Side-chain replacements in a nanobody against an RsmG family methyltransferase

The target was an RsmG family class I SAM-dependent methyltransferase from Mycoplasmopsis cynos.

Target sequence: MEKYSKKYELQRLCNENNWDFSLFQKYFDLIEEKNKVMNLTGFSGERLWEEGIFESLIFMLKITENQENKIILDIGAGAGFPSIPYALTRPRNKLVIYEPIQKRVNFLNLVVMNLI

Starting nanobody, numbered sequentially rather than by an antibody scheme: QVQLVESGGGSVQAGGSLRLSCAASGKGPVIFGMGWFRQAPGKEREGVAALDGLYGSTYYADSVKGRFTVSLDNAKNTVYLQMNSLKPEDTALYYCAAGTASVYRPDDPDDYDYWGQGTQVTVSA

Co-folded model of the target and the binder:
Amino acid sequence: MEKYSKKYELQRLCNENNWDFSLFQKYFDLIEEKNKVMNLTGFSGERLWEEGIFESLIFMLKITENQENKIILDIGAGAGFPSIPYALTRPRNKLVIYEPIQKRVNFLNLVVMNLI
Amino acid sequence: QVQLVESGGGSVQAGGSLRLSCAASGKGPVIFGMGWFRQAPGKEREGVAALDGLYGSTYYADSVKGRFTVSLDNAKNTVYLQMNSLKPEDTALYYCAAGTASVYRPDDPDDYDYWGQGTQVTVSA
């Protein structure tokens, strides 16, 4: 079971691409914690790893393939999908993130300024 | 619109300490980083220290390394600059700045989108 989880697949991708998996783990933990008191996402546990974080990353990697130094505007990011998983890979493309719901903006600012 | 308000400036004798605060408020895009800049009369604005939230990096100008420390209080949306062992050449107007793009140069003022009004720091010999 664990051999085929998207969490393990993401960890393998991090090793292959020299990304810091611990940032993804901290992001997951922050979502799980804050989702107890906010409605950030319907995903939890393994579905959060697969459908929230991993699929977001793969989507962003695919649409940014062969693109560098571009500006990507993400409107309505919610819990940070798809932008934050991609941002954790330190891409050369710039992200600017807007979210209309202030509580979600506060969460995203917490993510960005606390993953370190 | 993001608003940045600096405080904590003042006059101090050489060797003294000051702690600057920068409170962020208002609505706007996600803030990816915050930095401190300074400008002395007749000189260009220069990067002093910056905090990169996502990537965990801190930046310090060579002239302040070991004396200044940037830190964040998430509960208050406030970034601090602790300035120790102050020298007369640290005298300047100090600005807080915030960047909203995920990739930015921490010492380049052109990469920051929001600016405070500045707080004066004066260090006497």
């Amino acid at each position: 079971m664990e051999k085929y989880s998207k969490k393990y697949e993401l960890q393998r991708l991090c090793n292959e691409n020299n990304w810091d998996f611990s940032l993804f783990q901290k992001y997951f933990d922050l979502i799980e914690e804050k989702n107890k008191v906010m409605n950030l996402t319907g995903f939890s546990g393994e579905r959060l790893w697969e459908e929230g974080i991993f699929e977001s990353l793969i989507f962003m990697l695919k649409i940014t393939e062969n693109q560098e130094n571009k500006i990507i505007l993400d409107i309505g990011a919610g819990a940070g999908f798809p932008s934050i998983p991609y941002a954790l890979t330190r891409p050369r493309n710039k992200l600017v993130i807007y979210e209309p719901i202030q509580k979600r903006v506060n969460f995203l600012n917490l993510v960005v300024m606390n993953l370190i | 619109q993001v608003q940045l308000v600096e405080s904590g400036g003042g006059s101090v004798q050489a060797g003294g300490s000051l702690r600057l605060s920068c409170a962020a408020s208002g609505k706007g895009p996600v803030i990816f980083g915050m930095g401190w800049f300074r400008q002395a009369p007749g000189k260009e604005r220069e990067g002093v220290a910056a905090l990169d939230g996502l990537y965990g990096s801190t930046y310090y100008a060579d002239s302040v390394k070991g004396r200044f420390t940037v830190s964040l209080d998430n509960a208050k949306n406030t970034v601090y600059l602790q300035m120790n062992s102050l020298k007369p050449e640290d005298t300047a107007l100090y600005y807080c700045a915030a960047g909203t793009a995920s990739v930015y140069r921490p010492d380049d003022p052109d990469d920051y989108d929001y600016w405070g009004q500045g707080t004066q720091v004066t260090v006497s010999a």

All structures and outcomes here were predicted, not measured, and real binding may differ.

The first trial made the replacement Pro29→Phe in the nanobody's CDR1, where proline rested against target Tyr98. The variant ranked higher and became the current lead. Phe29 covered both Val96 and Tyr98 on a target strand, and nearby Gly28 gained a backbone hydrogen bond with target Glu99. The larger ring probably suited this nonpolar patch.

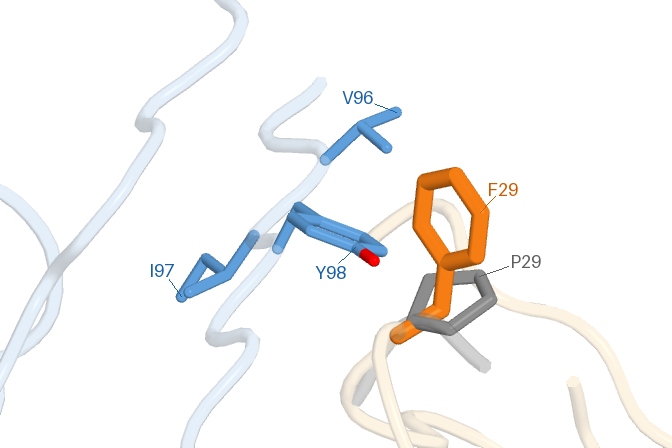
Pro29→Phe beside target Val96, Ile97 and Tyr98, with the old side chain gray, the new one orange and target residues blue. These views use one predicted model apiece and draw its polar contacts as dashes; some don't hold up in repeat predictions, and the text doesn't count them.

Next came Ile31→Val in CDR1, at a residue whose backbone hydrogen-bonded to target Asn109. The replacement was predicted to be harmless but brought no gain, so it was not kept. Valine made the same bond, which apparently did not depend on isoleucine's extra carbon.

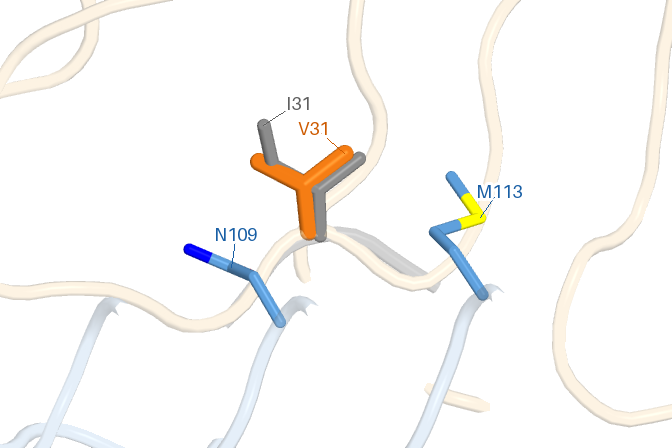
Ile31→Val near target Asn109 and Met113.

The third trial was Tyr55→Phe + Tyr104→Arg. In CDR2, Tyr55 touched target Leu23 and Arg90 and hydrogen-bonded to the backbone of Leu88, while Tyr104 in CDR3 had no steady partner. The pair was predicted to improve binding and was carried forward. Phe55 traded the hydrogen bond for packing against target Leu88, plausibly a good exchange among leucines. Arg104 made no lasting contact, though an indirect contribution could not be excluded.

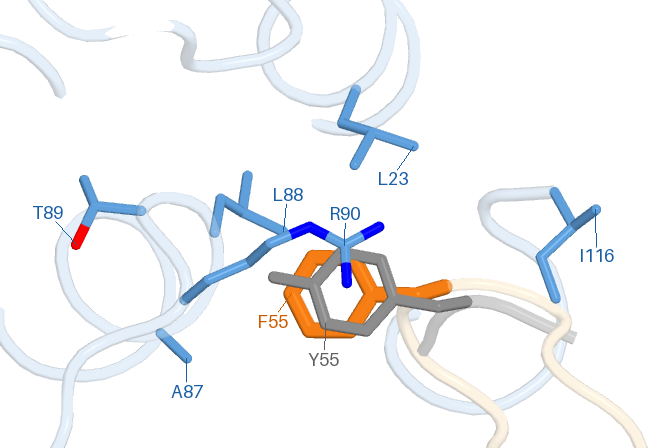
Tyr55→Phe among target Leu23, Leu88 and Arg90.

Val30→Phe + Val103→Ala + Arg105→Ile followed. Val30 in CDR1 paired its backbone with target Ile97 and lay against Ile97 and Leu108; in CDR3, Val103 touched target Lys94 and Arg105 had no stable contact. This design ranked far lower. Those contacts survived, and Phe30 also reached target Asn109, so the contacts did not explain the loss. The ring may have been too bulky for the space between strand and helix.

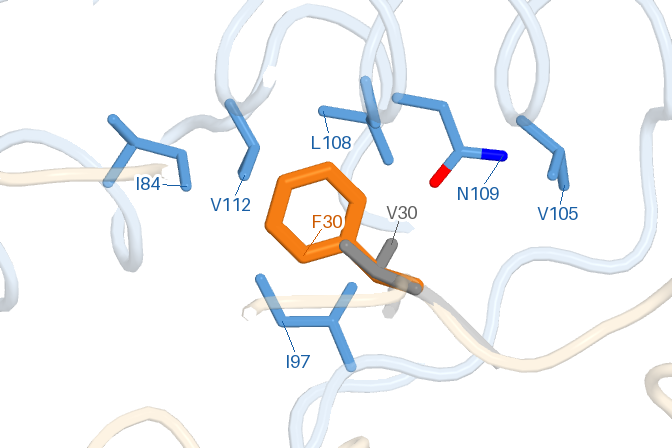
Val30→Phe with target Ile97, Leu108, Asn109 and Val112.

The fifth trial combined Gly26→His + Gly28→Glu + Phe55→Met. In CDR1, Gly26 grazed target Gln102 and Gly28 bonded to the backbone of target Glu99; Phe55 lay against target Leu23, Leu88 and Arg90. The predicted effect was neutral, and the current lead stayed. His26 hydrogen-bonded to target Gln102 and Asn109, and Glu28 added packing with target Tyr98, but Met55 lost both leucines and neighboring Leu54 left target Val112. Gains in one loop may have offset losses in the other.

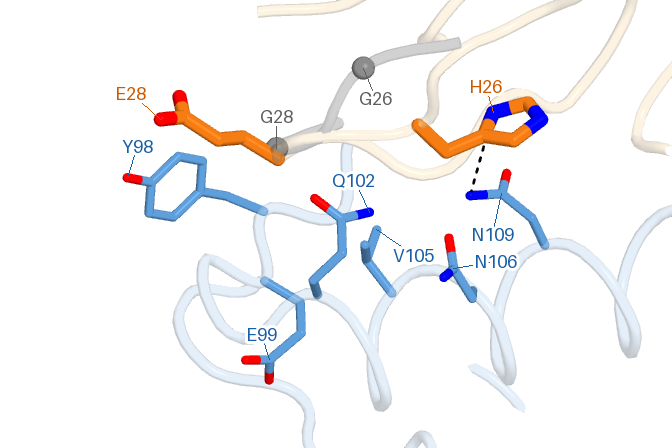
Gly26→His and Gly28→Glu near target Tyr98, Glu99, Gln102 and Asn109.

Phe32→Tyr + Ser102→Asn altered a CDR1 ring seated on target Ile97 and Val112 and a CDR3 serine hydrogen-bonded to the backbone of target Leu95. The combination was computed to be unfavorable. Asn102 preserved the bonds, but Tyr32 lost target Ile97, and Val103 lost target Lys94. An added hydroxyl may have fitted poorly in the nonpolar site, although neither replacement was tested alone.

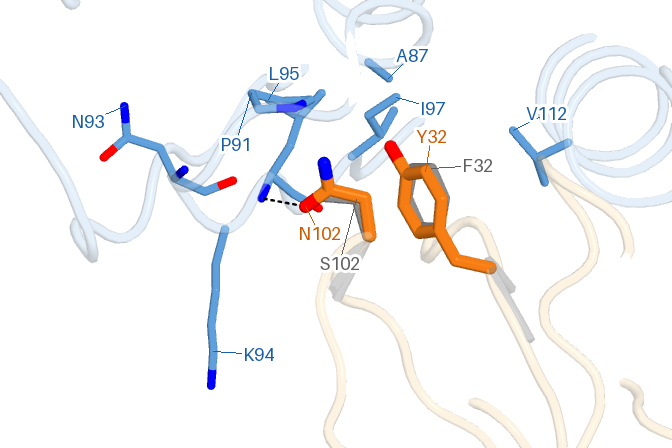
Phe32→Tyr and Ser102→Asn with target Lys94, Leu95, Ile97 and Val112.

The seventh trial changed CDR3 through Thr100→Ile + Ser102→Thr + Val103→Gly. Thr100 only brushed the target strand from Leu95 to Ile97, Ser102 bonded to target Leu95, and Val103 leaned on target Lys94. The predicted effect was positive, and all three entered the current lead. Ile100 packed against target Val96, Thr102 retained the hydrogen bonds, and Gly103 largely let go of target Lys94. Nonpolar cover for Val96 was a plausible benefit, but no single replacement could be credited.

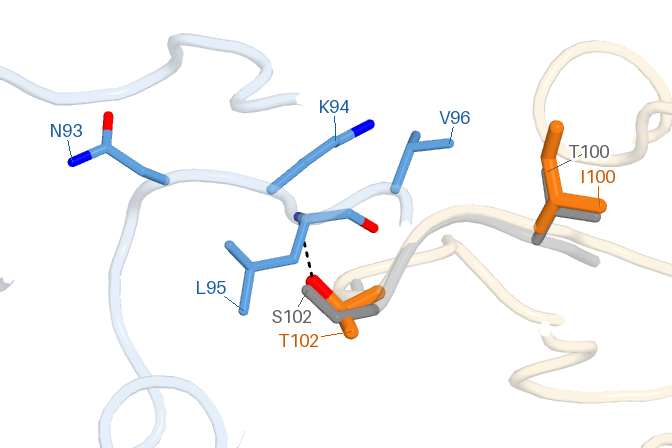
Thr100→Ile and Ser102→Thr along target Lys94, Leu95 and Val96.

In Ile31→Val + Ile100→His, the outgoing residues supplied a backbone bond to target Asn109 and packing against target Val96, respectively. The pair was predicted to impair binding severely. No reliable bound arrangement emerged. Since Val31 had been harmless earlier, suspicion fell on histidine, whose bulky polar ring may have been a poor match for Val96.

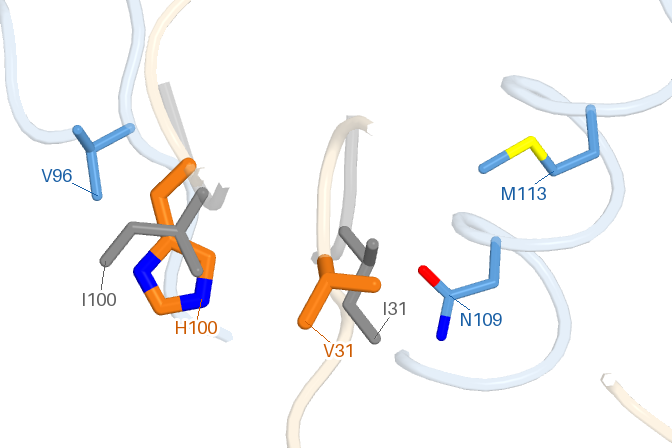
Ile31→Val and Ile100→His, laid onto the earlier design's pose, near target Val96, Asn109 and Met113.

The ninth trial was Phe29→Tyr + Phe55→Val + Gly56→Leu. Phe29 covered target Val96 and Tyr98, Phe55 met target Leu23, Leu88 and Arg90, and Gly56 in CDR2 scarcely reached target Ile116. The variant ranked lower. Tyr29 kept its partners and Leu56 settled against Ile116, but Val55 lost both leucines, and Leu54 lost its backbone bond to target Val112. Similar losses had accompanied Met55, and here they perhaps went uncompensated.

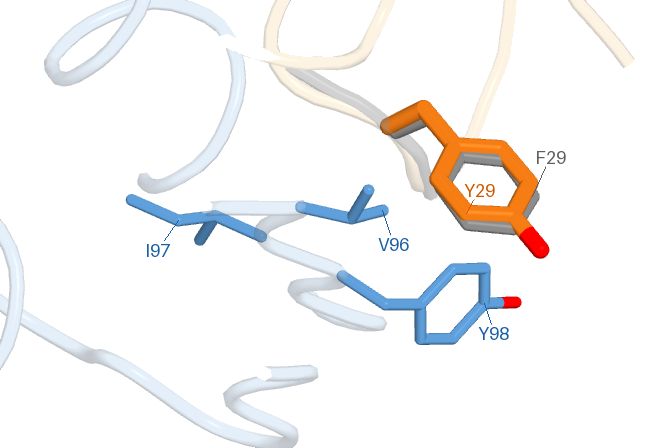
Phe29→Tyr beside target Val96, Ile97 and Tyr98.

Phe55→Trp + Gly56→Leu + Thr102→Ile changed the same two CDR2 residues, along with the threonine bonded to target Leu95. The result was computed to be strongly unfavorable. Trp55 hydrogen-bonded to target Ala87 and Arg90 but left Leu23 and Leu88, while Leu56 touched target Leu115 and Ile116. Ile102 gained packing but, lacking a hydroxyl, kept only the backbone pairing of threonine's bonds to Leu95. The losses at either position could have outweighed the new contacts.

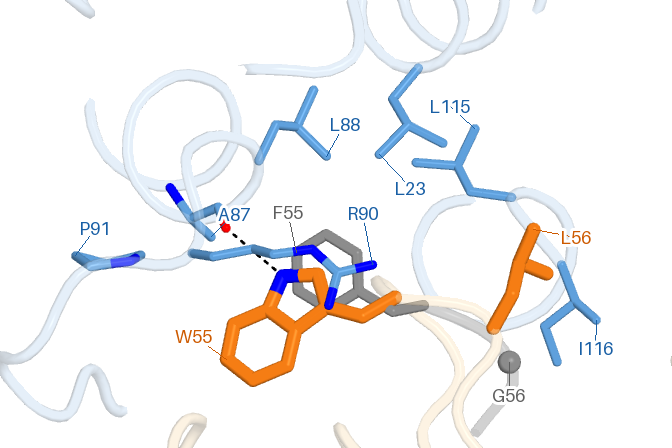
Phe55→Trp and Gly56→Leu among target Leu23, Ala87, Arg90, Leu115 and Ile116.

The eleventh trial, Phe32→Asp + Asp111→Gln, replaced the ring on target Ile97 and Val112 and a CDR3 aspartate in marginal contact with target Lys94. Its predicted effect was sharply negative. The complex could not be modelled with confidence. Placing a charge in the nonpolar site of Phe32 seemed the likelier cause, though it was not isolated.

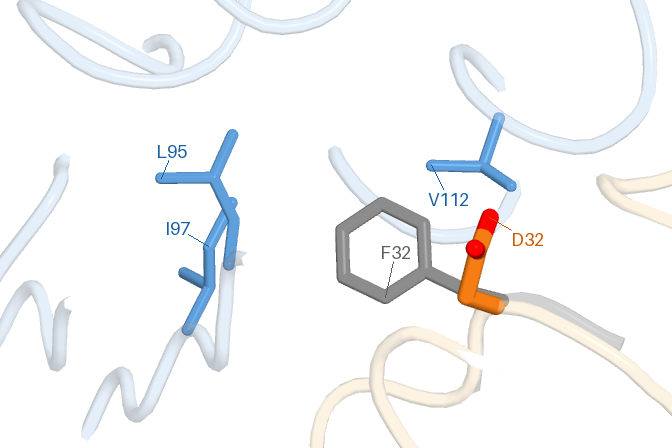
Phe32→Asp, laid onto the earlier design's pose, with target Leu95, Ile97 and Val112.

Leu54→Phe + Asp111→Glu involved that aspartate again, plus a CDR2 leucine that held target Val112 by both packing and a backbone hydrogen bond. Together they were predicted to be harmful. Glu111 formed a salt bridge with target Lys94, and Phe54 reached target Ala87 and Leu88. However, the backbone bond disappeared and Phe55 lost Leu88, suggesting that the new ring displaced its neighbor.

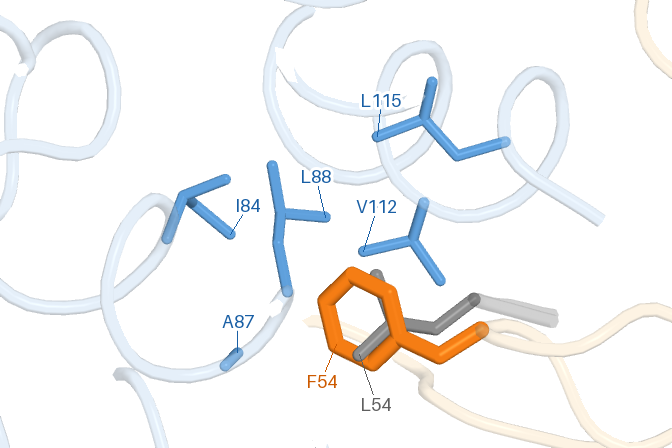
Leu54→Phe near target Ala87, Leu88 and Val112.

The thirteenth trial, Leu54→Phe + Gly103→Glu, again replaced the leucine on target Val112, now with the glycine that skimmed target Lys94. It ranked lower than the current lead. Glu103 lay against Lys94 and Phe54 spread over more of the target, but the bond to Val112 vanished and Phe55 lost target Leu23 and Leu88. The recurrence strengthened the inference that a ring at position 54 disturbed CDR2.

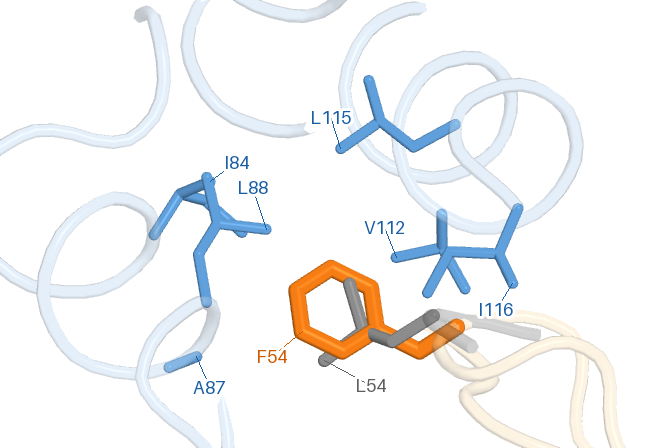
Leu54→Phe with target Ile84, Ala87, Leu88, Val112 and Leu115.

Val30→Phe + Leu54→Trp enlarged both the valine on target Ile97 and Leu108 and the leucine on target Val112. The variant was predicted to impair binding greatly. Phe30 touched more of the target helix, while Trp54 left Val112 for target Ala87, Arg90, Pro91 and Ile116. Ile31 lost its bond to target Asn109, and Phe55 lost both leucines. Extra bulk probably unseated the two loops.

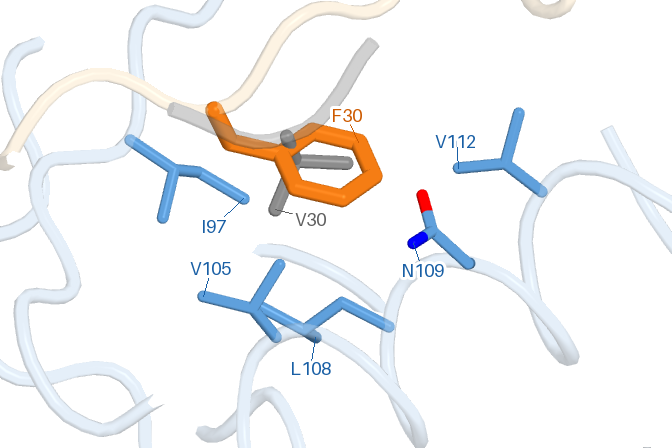
Val30→Phe among target Ile97, Val105, Leu108, Asn109 and Val112.

The fifteenth trial made Ala101→Pro in CDR3, where alanine lightly touched target Leu95 and Val96. The design ranked far lower and yielded no dependable model of the complex. Proline restricts the backbone and removes its amide hydrogen, which may have kept neighboring Ile100 and Thr102 from lining up with the target strand.

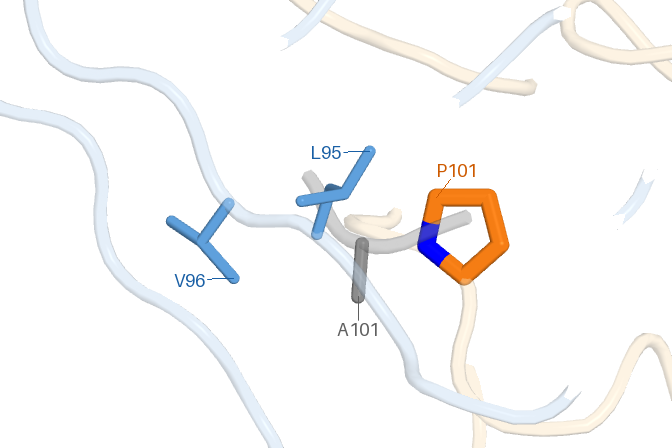
Ala101→Pro, laid onto the earlier design's pose, beside target Leu95 and Val96.

The best design was therefore that of the seventh trial, which ranked far higher than the start and had a confidently predicted interface. It carried Pro29→Phe + Tyr55→Phe + Thr100→Ile + Ser102→Thr + Val103→Gly + Tyr104→Arg.

Final sequence: QVQLVESGGGSVQAGGSLRLSCAASGKGFVIFGMGWFRQAPGKEREGVAALDGLFGSTYYADSVKGRFTVSLDNAKNTVYLQMNSLKPEDTALYYCAAGIATGRRPDDPDDYDYWGQGTQVTVSA

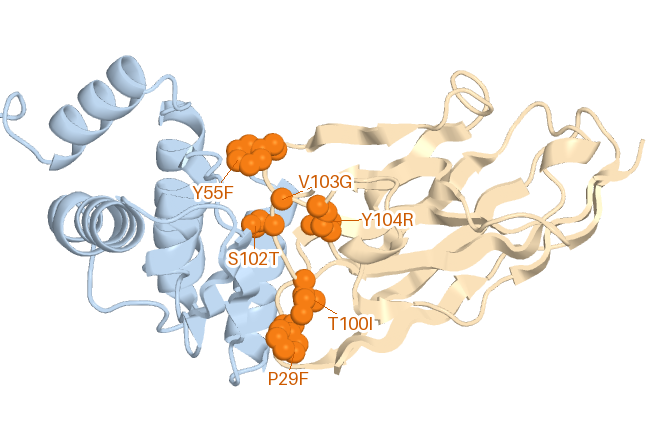
The whole final complex, with the target pale blue, the nanobody pale orange and side chains that differ from the start as orange spheres.

The predictions favored a binder whose backbone at positions 28, 30 and 102 paired with target Glu99, Ile97 and Leu95, with nonpolar side chains covering that strand and the adjoining helix. Phenylalanine at 29 was the only gain isolated by a single replacement. Combined replacements suggested a compact valine at 30, phenylalanine at 32, isoleucine at 100 and a small hydroxyl-bearing residue at 102. In CDR2 they favored leucine at 54 on target Val112 and phenylalanine at 55 against target Leu23, Leu88 and Arg90. Framework Leu72 and Asn74 met target Met113 and Asn114 but were never varied.

The predictions argued against aromatic bulk at binder positions 30 and 54, polarity or charge at 32, histidine at 100 and proline at 101. Added contacts, even a salt bridge, brought no predicted gain when the CDR2 backbone bond and neighboring packing were lost along the way.